The target is an EthD domain-containing protein from leotiomyceta.

Target sequence: MSVYIYVSYPRKEGATFNMDYYLTTHMKIVDTHWRPYGMKSWSVVEFPPNDPSGMHVQAIMLWDSVEAFEKAIAANIPEVMEDLQYYSSEPPVRWYGNVAKTSGEGI

Starting nanobody, numbered sequentially along the chain: QVQLQESGGGLVQPGGSLRLSCAASGSTISKYIMGWYRQAPGKQRELVAAIFLSGKTHYADSVKGRFTISRDNAKNTVYLQMNSLKPEDTAVYYCTAIDFLNLEWYWGQGTQVTVSS

Here is the predicted structure of the unmutated complex.
């Protein structure tokens, strides 16, 4: 069953996030290395300033299954796993959900 | 904060068998991808076997059909049954617990497996 994986970077006082690097370099690395494992698509959301949720950036990935994502993580690909230091001072928060239904074009 | 302790390594002849155990404490193993990695001298650490949260398993091609990973949630322990051992299997074997959402790896200290005549 397909899943959405959410990788979320909340706004935090003193935190830094390099959006240009994230969009141009980090996501290219992710796309290169994780697509063969079953990552189907992704979107990056930049939240409006002063968003009530306190969220800053969120990557949303569609995967073939949670096991596909588990396999990609277990492969421990250095280019992906060690790249955080180049774009974010803070670790993200992650969660996932099974796709229960979809309609039209989406992520 | 899961802590992992491997046991069951040793010297064995080619064609022999060993069973590795990985006892976990501080957290329940059902929350992690549990895995066995190995590192031979002068080589990079490589994935040998993993058991996912669903209970499904994955093996490196070099060990398929010879090695079996399993877990016992009641004993909070993961096993690697190694059959038909070859000299190429000689390595330090590491148990790992992987929090795949937080991208955190927890490692044991390793146990030596030596396959030699």
């Amino acid at each position: 069953m397909s899943v959405y994986i959410y990788v979320s970077y909340p706004r935090k006082e003193g935190a830094t996030f390099n959006m240009d690097y994230y969009l141009t370099t980090h996501m290219k690395i992710v796309d290169t290395h994780w697509r063969p494992y079953g990552m189907k698509s992704w979107s990056v959301v930049e939240f409006p300033p002063n968003d009530p949720s306190g969220m800053h950036v969120q990557a949303i990935m569609l995967w073939d299954s949670v096991e596909a994502f588990e396999k990609a993580i277990a492969a421990n690909i250095p280019e992906v796993m060690e790249d955080l230091q180049y774009y974010s001072s803070e670790p993200p928060v992650r969660w996932y959900g099974n796709v229960a239904k979809t309609s039209g074009e989406g992520i | 904060q899961v802590q992992l302790q491997e046991s069951g390594g040793g010297l064995v002849q080619p064609g022999g068998s060993l069973r590795l155990s990985c006892a976990a404490s501080g957290s329940t193993i059902s929350k992690y991808i549990m895995g066995w990695y190995r590192q031979a001298p002068g080589k990079q650490r490589e994935l040998v076997a993993a058991i996912f949260l669903s209970g499904k398993t994955h093996y490196a091609d070099s060990v398929k059909g010879r090695f079996t990973i399993s877990r016992d949630n009641a004993k909070n322990t993961v096993y690697l049954q190694m059959n038909s051992l070859k000299p190429e299997d000689t390595a330090v074997y590491y148990c790992t617990a992987i929090d795949f959402l937080n991208l955190e790896w927890y490692w044991g200290q390793g146990t030596q497996v030596t396959v030699s005549s």

Every structure and every effect on binding described here is a computational prediction, not a measurement.

## Trial 1: H58D

After H58D in CDR2, the binder shows a predicted gain in affinity over the starting design. The histidine only grazes the target's K71, whereas the aspartate rests against it and forms a salt bridge. Pairing this helix lysine with a negative charge probably explains the gain. H58D enters the running best.

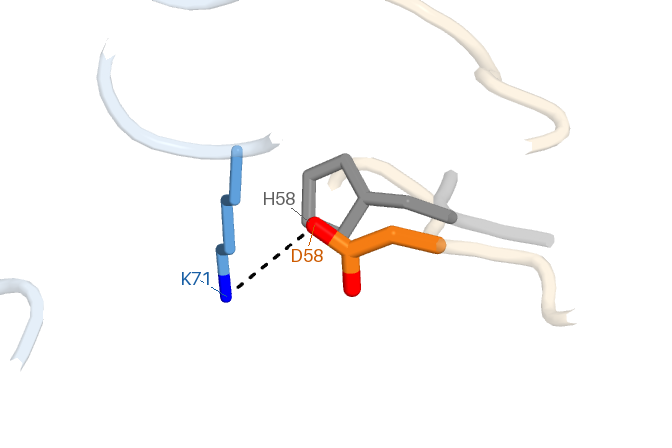
H58D beside the target's K71, with the old side chain gray, the new one orange and target residues blue. Only one of the repeated predictions is pictured each time, with dashes for its possible hydrogen bonds; the text follows the consensus of the predictions, so the two can differ.

## Trial 2: I98W

The CDR3 swap I98W is classed as strongly affinity-reducing in the prediction. The isoleucine sits against the target's A74, and with tryptophan the binder has no reliable placement. A bulky indole may not fit so close to the helix. I98 stays.

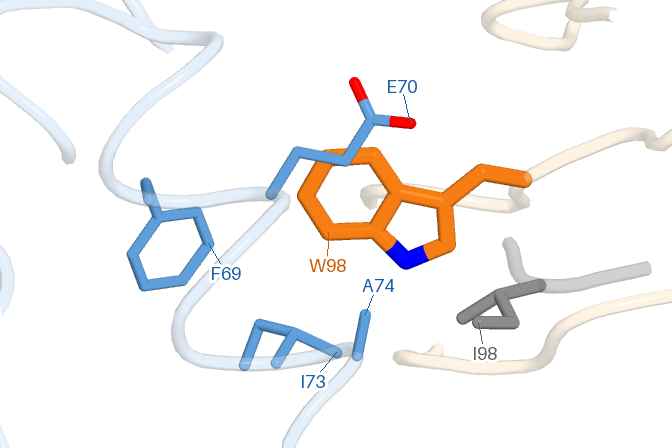
I98W with the target's F69, E70, I73 and A74.

## Trial 3: L53I

L53I in CDR2 is worth a look, because it leaves predicted binding essentially unmoved. Both residues hydrogen-bond to the target's E70 through their backbone, so rearranging the hydrocarbon side chain seems to matter little. The running best keeps leucine.

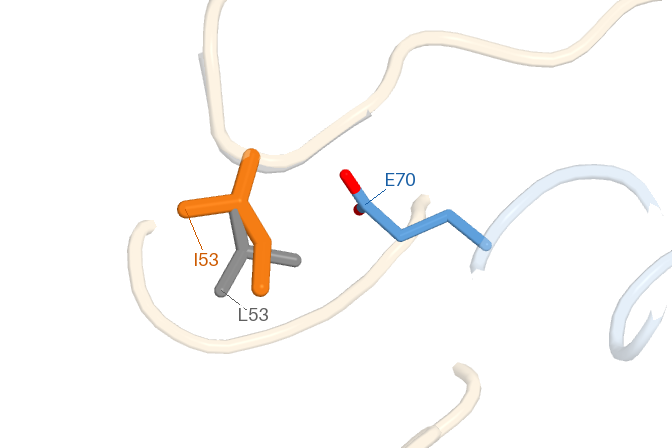
L53I with the target's E70.

## Trial 4: L101G

After L101G in CDR3, predicted affinity is on a par with the running best. The leucine lies against R94 and Y96 on a target strand. Glycine gives up that packing but still hydrogen-bonds to R94, including backbone to backbone.

Other binder residues adjust: L47 reaches the target's A74, I98 shifts from A74 to I73, and F100 trades I73 for W95. The backbone bonding and this repacking may make up for the missing side chain. The swap is not kept.

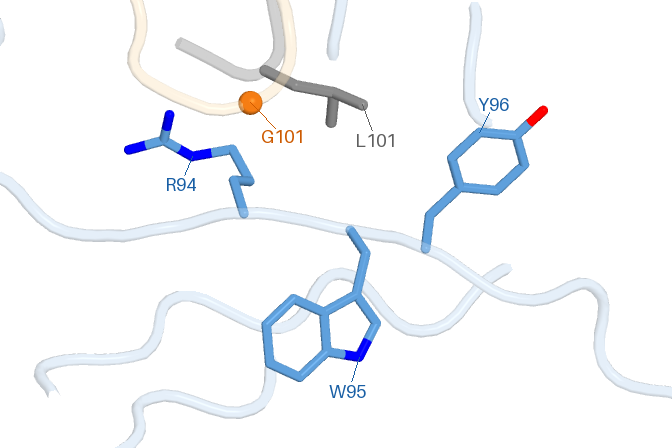
L101G with the target's R94, W95 and Y96.

## Trial 5: K56T, F100G, L101V

Together, K56T, F100G and L101V are classed as strongly affinity-reducing in the prediction. No dependable complex emerges. In the running best, K56 touches the target's E67, L101 lies along the strand, and F100 nestles among the target's V66, F69, E70, I73 and Y96. Removing that ring from a largely hydrophobic site is a plausible cause, though it is not tested alone. All three swaps are dropped.

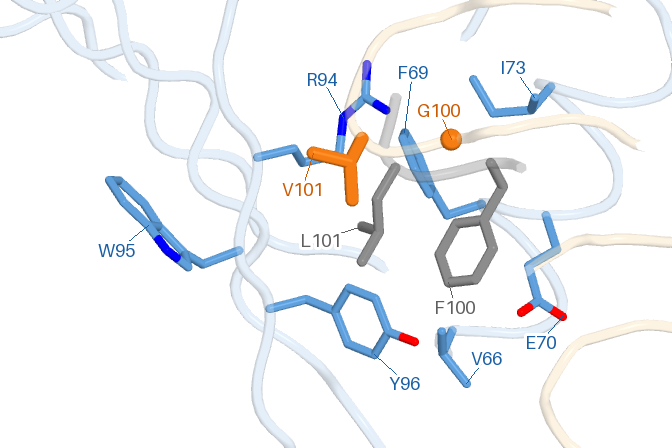
F100G and L101V with the target's V66, F69, E70, I73, R94, W95 and Y96.

## Trial 6: L101F, L103M

The CDR3 pair L101F and L103M merits a look, because it impairs predicted binding. Methionine keeps the leucine's contacts with the target's I73, M81 and R94. F101 has a backbone bond to R94 but no longer packs against R94 or Y96, and the binder's F100 loses the target's I73.

Glycine gives up that same packing without penalty, so the loss alone is a weak explanation. The larger ring may sit awkwardly, but the swaps are not separated. Neither is kept.

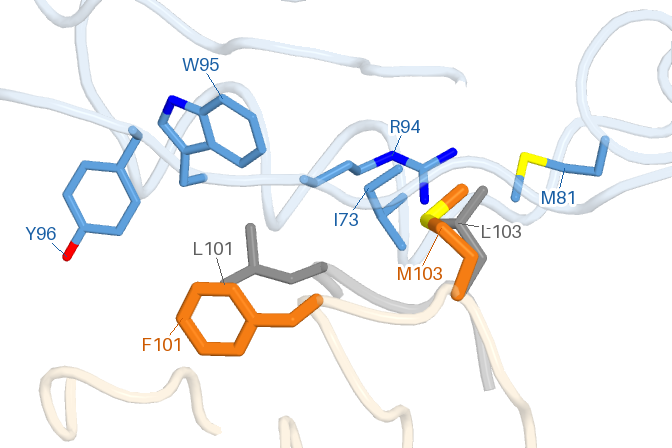
L101F and L103M with the target's I73, M81, R94, W95 and Y96.

## Trial 7: D58N

After D58N, the binder shows a predicted loss in affinity relative to the running best. Asparagine still touches the target's K71, but the salt bridge is gone. Because the two side chains are so alike in shape, this comparison points to charge as the useful property. D58 stays.

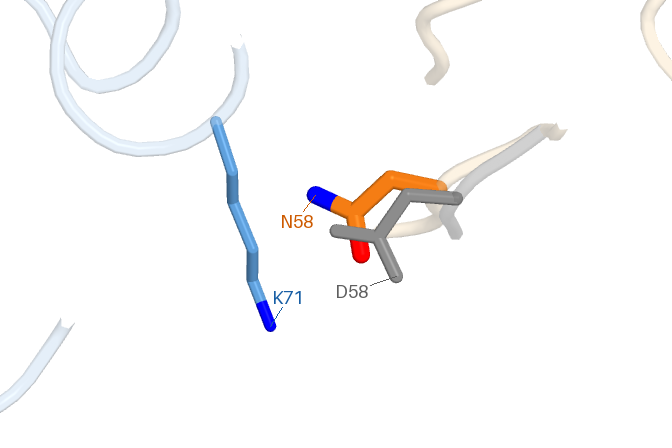
D58N with the target's K71.

## Trial 8: I33L, F52V, L101F

The combination of I33L in CDR1, F52V in CDR2 and L101F is predicted to be strongly affinity-reducing. The binder cannot be placed with confidence. Beforehand, I33 touches the target's E70, F52 covers E67, E70 and K71, and L101 meets the strand. Valine may be too short to cover the helix, but L101F is already under suspicion and I33L could also contribute. The running best is unchanged.

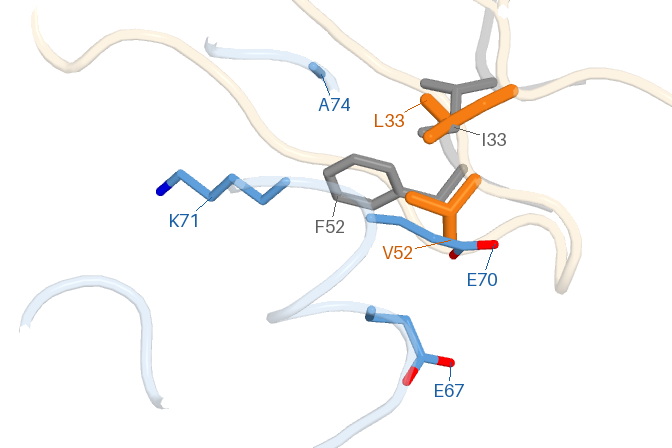
F52V and I33L with the target's E67, E70, K71 and A74.

## Trial 9: F52K

F52K deserves attention, because it sharply impairs predicted binding. The phenylalanine lies across the target's E67, E70 and K71, and the lysine variant has no trustworthy pose. Those glutamates might seem to invite a positive charge, but charged side chains also have hydrocarbon stems. The site probably favors a nonpolar cover for those stems, and K71 may repel another lysine. The swap is rejected.

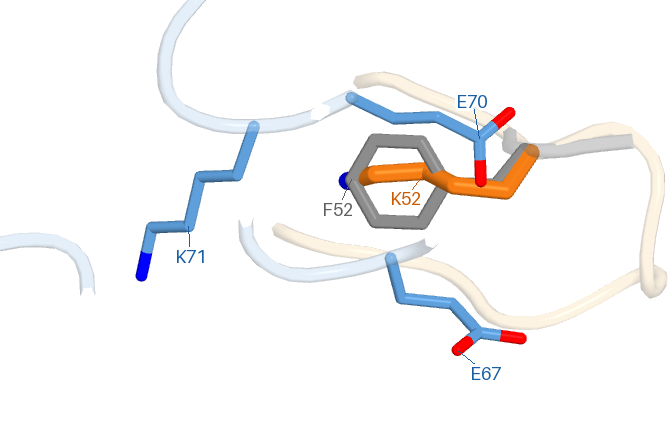
F52K laid onto the earlier design's pose, with the target's E67, E70 and K71.

## Trial 10: F52M, L103Y

After F52M and L103Y, the binder shows parity in predicted affinity with the running best. M52 retains the target's E70 and K71 but lets go of E67. Y103 retains I73, M81 and R94 and also reaches F69. Both swaps may be harmless, or a loss may offset a gain. Neither is carried forward.

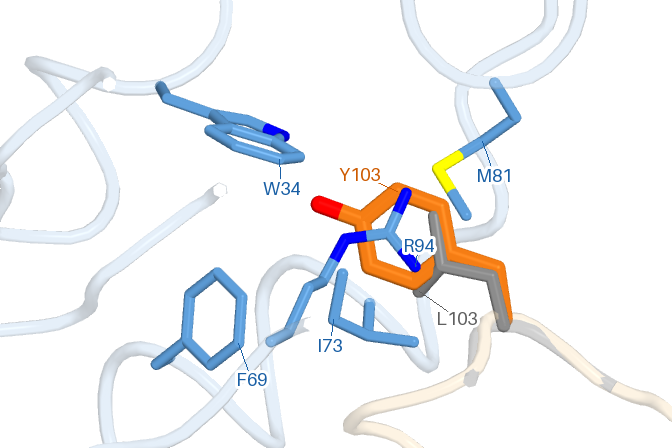
L103Y with the target's W34, F69, I73, M81 and R94.

## Trial 11: K56E

The CDR2 charge reversal K56E is classed as affinity-neutral in the prediction. The lysine rests on the target's E67, while the glutamate instead forms a salt bridge with K71. Meanwhile the binder's D58 loses its contact and salt bridge with K71, and F52 loses E67. The new pairing appears to add nothing overall, and K56 stays.

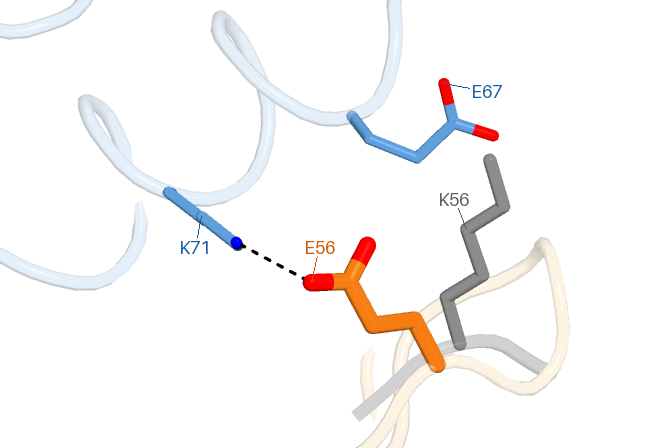
K56E with the target's E67 and K71.

## Trial 12: F52G, L101F

F52G with L101F is worth examining, because the pair greatly impairs predicted binding. The model finds no convincing arrangement of the two proteins. Glycine removes the side chain covering the target's E67, E70 and K71, while phenylalanine adds bulk beside R94 and Y96. The result fits a need for nonpolar cover at binder position 52, although either swap could be responsible. Both are discarded.

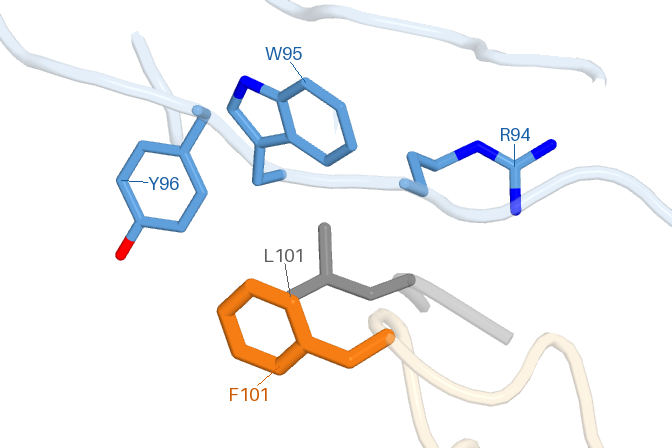
L101F with the target's R94, W95 and Y96.

## Trial 13: D58Q, F100R, L101K

After D58Q, F100R and L101K, the binder shows a large predicted loss in affinity relative to the running best. Its position on the target becomes uncertain. The swaps remove the charge that pairs with the target's K71, put arginine where a ring sat among V66, F69, I73 and Y96, and place lysine near the positive R94. Each could hurt, and none is kept.

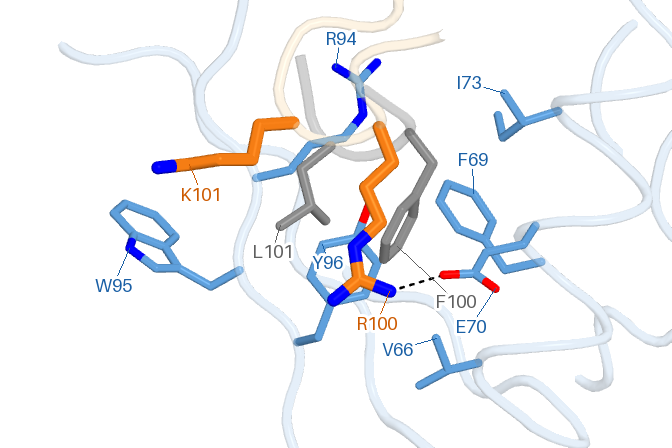
F100R and L101K with the target's V66, F69, E70, I73, R94, W95 and Y96.

## Trial 14: S54H, K56R, L101E

The set S54H, K56R and L101E is classed as strongly affinity-reducing in the prediction. Here too the pose is unreliable. In the running best, S54 hydrogen-bonds to the target's E67 and K56 rests against it, so larger residues may crowd that spot. Glutamate at 101 might pair with the target's R94, but any such benefit fails to rescue the combination. The running best stands.

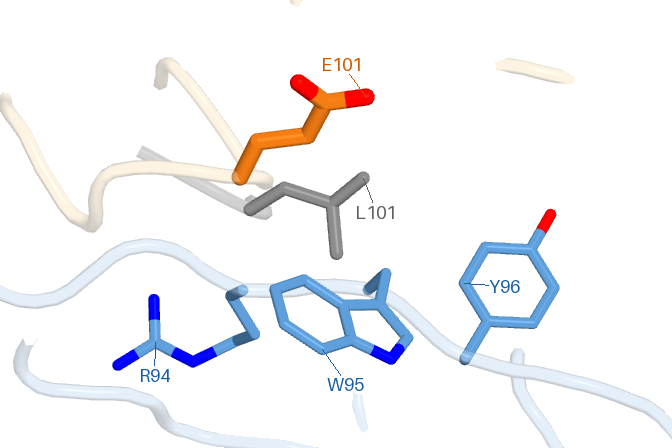
L101E with the target's R94, W95 and Y96.

## Trial 15: L53T

L53T is worth a look, because it improves predicted binding. Threonine keeps the backbone hydrogen bond to the target's E70, adds a side-chain hydrogen bond and packs against it. The binder's D58 loses some packing with the target's K71. Isoleucine is similarly branched yet brings no gain, so the hydroxyl is the likely benefit. L53T joins the running best.

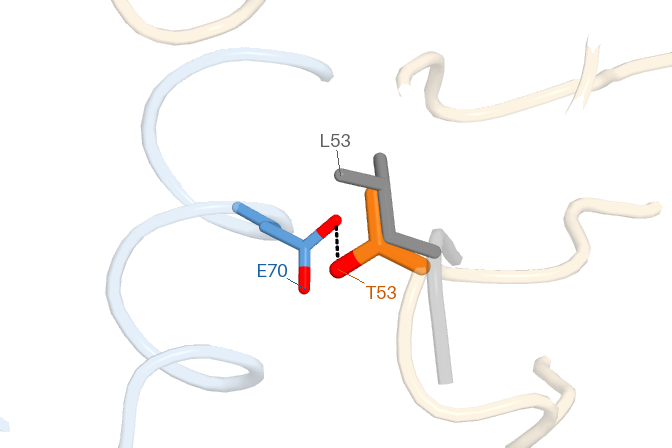
L53T with the target's E70.

## Trial 16: K56E

After K56E, now alongside T53, predicted affinity is level with the running best. Position 56 again exchanges contact with the target's E67 for a salt bridge to K71. This time the binder's D58 does not lose its own bridge, so competition between the acids cannot fully explain the lack of gain. The swap is not kept.

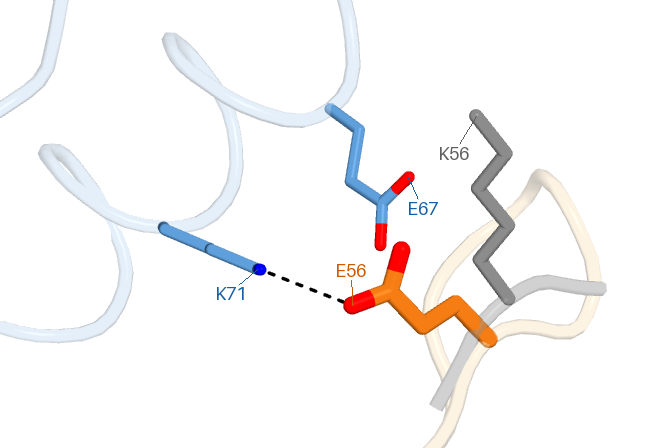
K56E with the target's E67 and K71.

## Trial 17: F52L, K56E, N102K

Together, F52L, K56E and N102K are classed as affinity-enhancing in the prediction. L52 touches the target's E67 as well as E70 and K71, whereas the phenylalanine by this stage reaches only the latter two. E56 forms a salt bridge with K71 and packs against E67, despite their like charges. The binder's D58 regains its packing with K71. In CDR3, position 102 only brushes the target's R94, before and after.

Leucine may let this part of CDR2 settle better on the helix, but no swap can take sole credit. All three enter the running best.

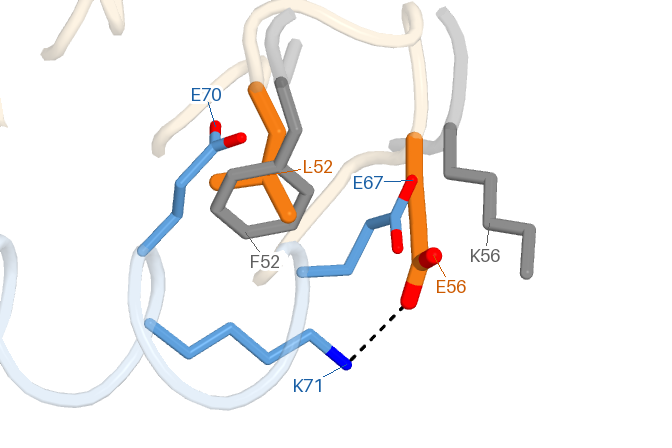
F52L and K56E with the target's E67, E70 and K71.

## Trial 18: L103M, W105F

The CDR3 pair L103M and W105F merits a look, because it improves predicted binding. M103 keeps the target's I73, M81 and R94 and extends to W34. F105 keeps I73 and the loop residue N76, while exchanging A74 for M81.

A flexible methionine beside a smaller ring may fit this hydrophobic patch better. L103M was also part of the loss in trial 6, so its value may depend on its neighbors. Both swaps are carried forward.

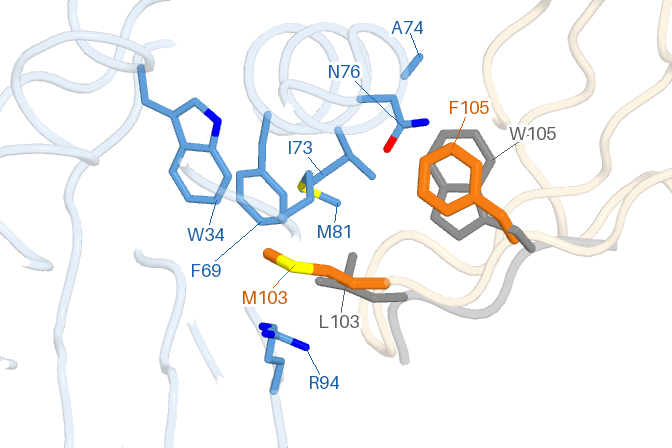
L103M and W105F with the target's W34, F69, I73, A74, N76, M81 and R94.

## The overall best design

The best design carries F52L, L53T, K56E, H58D, N102K, L103M and W105F. It is predicted to bind far better than the starting nanobody, with a confidently modelled interface.

Final sequence: QVQLQESGGGLVQPGGSLRLSCAASGSTISKYIMGWYRQAPGKQRELVAAILTSGETDYADSVKGRFTISRDNAKNTVYLQMNSLKPEDTAVYYCTAIDFLKMEFYWGQGTQVTVSS

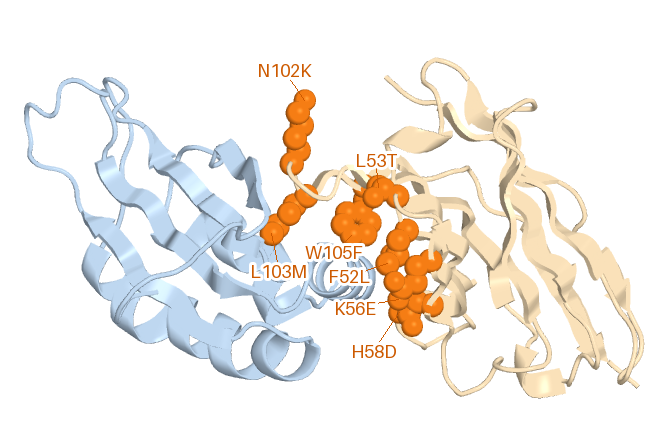
The final complex, with the target pale blue, the binder pale orange and side chains that differ from the start as orange spheres.

## What this target wants

Against the charged helix face of the target's E67, E70 and K71, the predictions favor a sizeable nonpolar residue at binder position 52, a hydroxyl at 53 to bond with E70, and negative charge near K71. Aspartate at 58 helps on its own, while glutamate at 56 is neutral alone and appears in a gain only with other swaps. In the final model, E56 holds the salt bridge and D58 simply packs against K71.

In CDR3, the predictions favor hydrophobic packing. The binder's F100 sits among the target's V66, F69, I73 and Y96, and M103 and F105 share the patch around I73 and M81. Position 101 bonds to the target's R94 through its backbone, and either leucine or glycine serves. The binder's I98 and framework L47 rest on the target's A74, whose backbone accepts a hydrogen bond from framework Y37.

The clearest swaps to avoid are tryptophan at 98, lysine at 52 and asparagine in place of D58. With less certainty, because they appear only in combinations, the predictions also disfavor very small residues at 52, loss of the ring at 100, and phenylalanine or a charge at 101.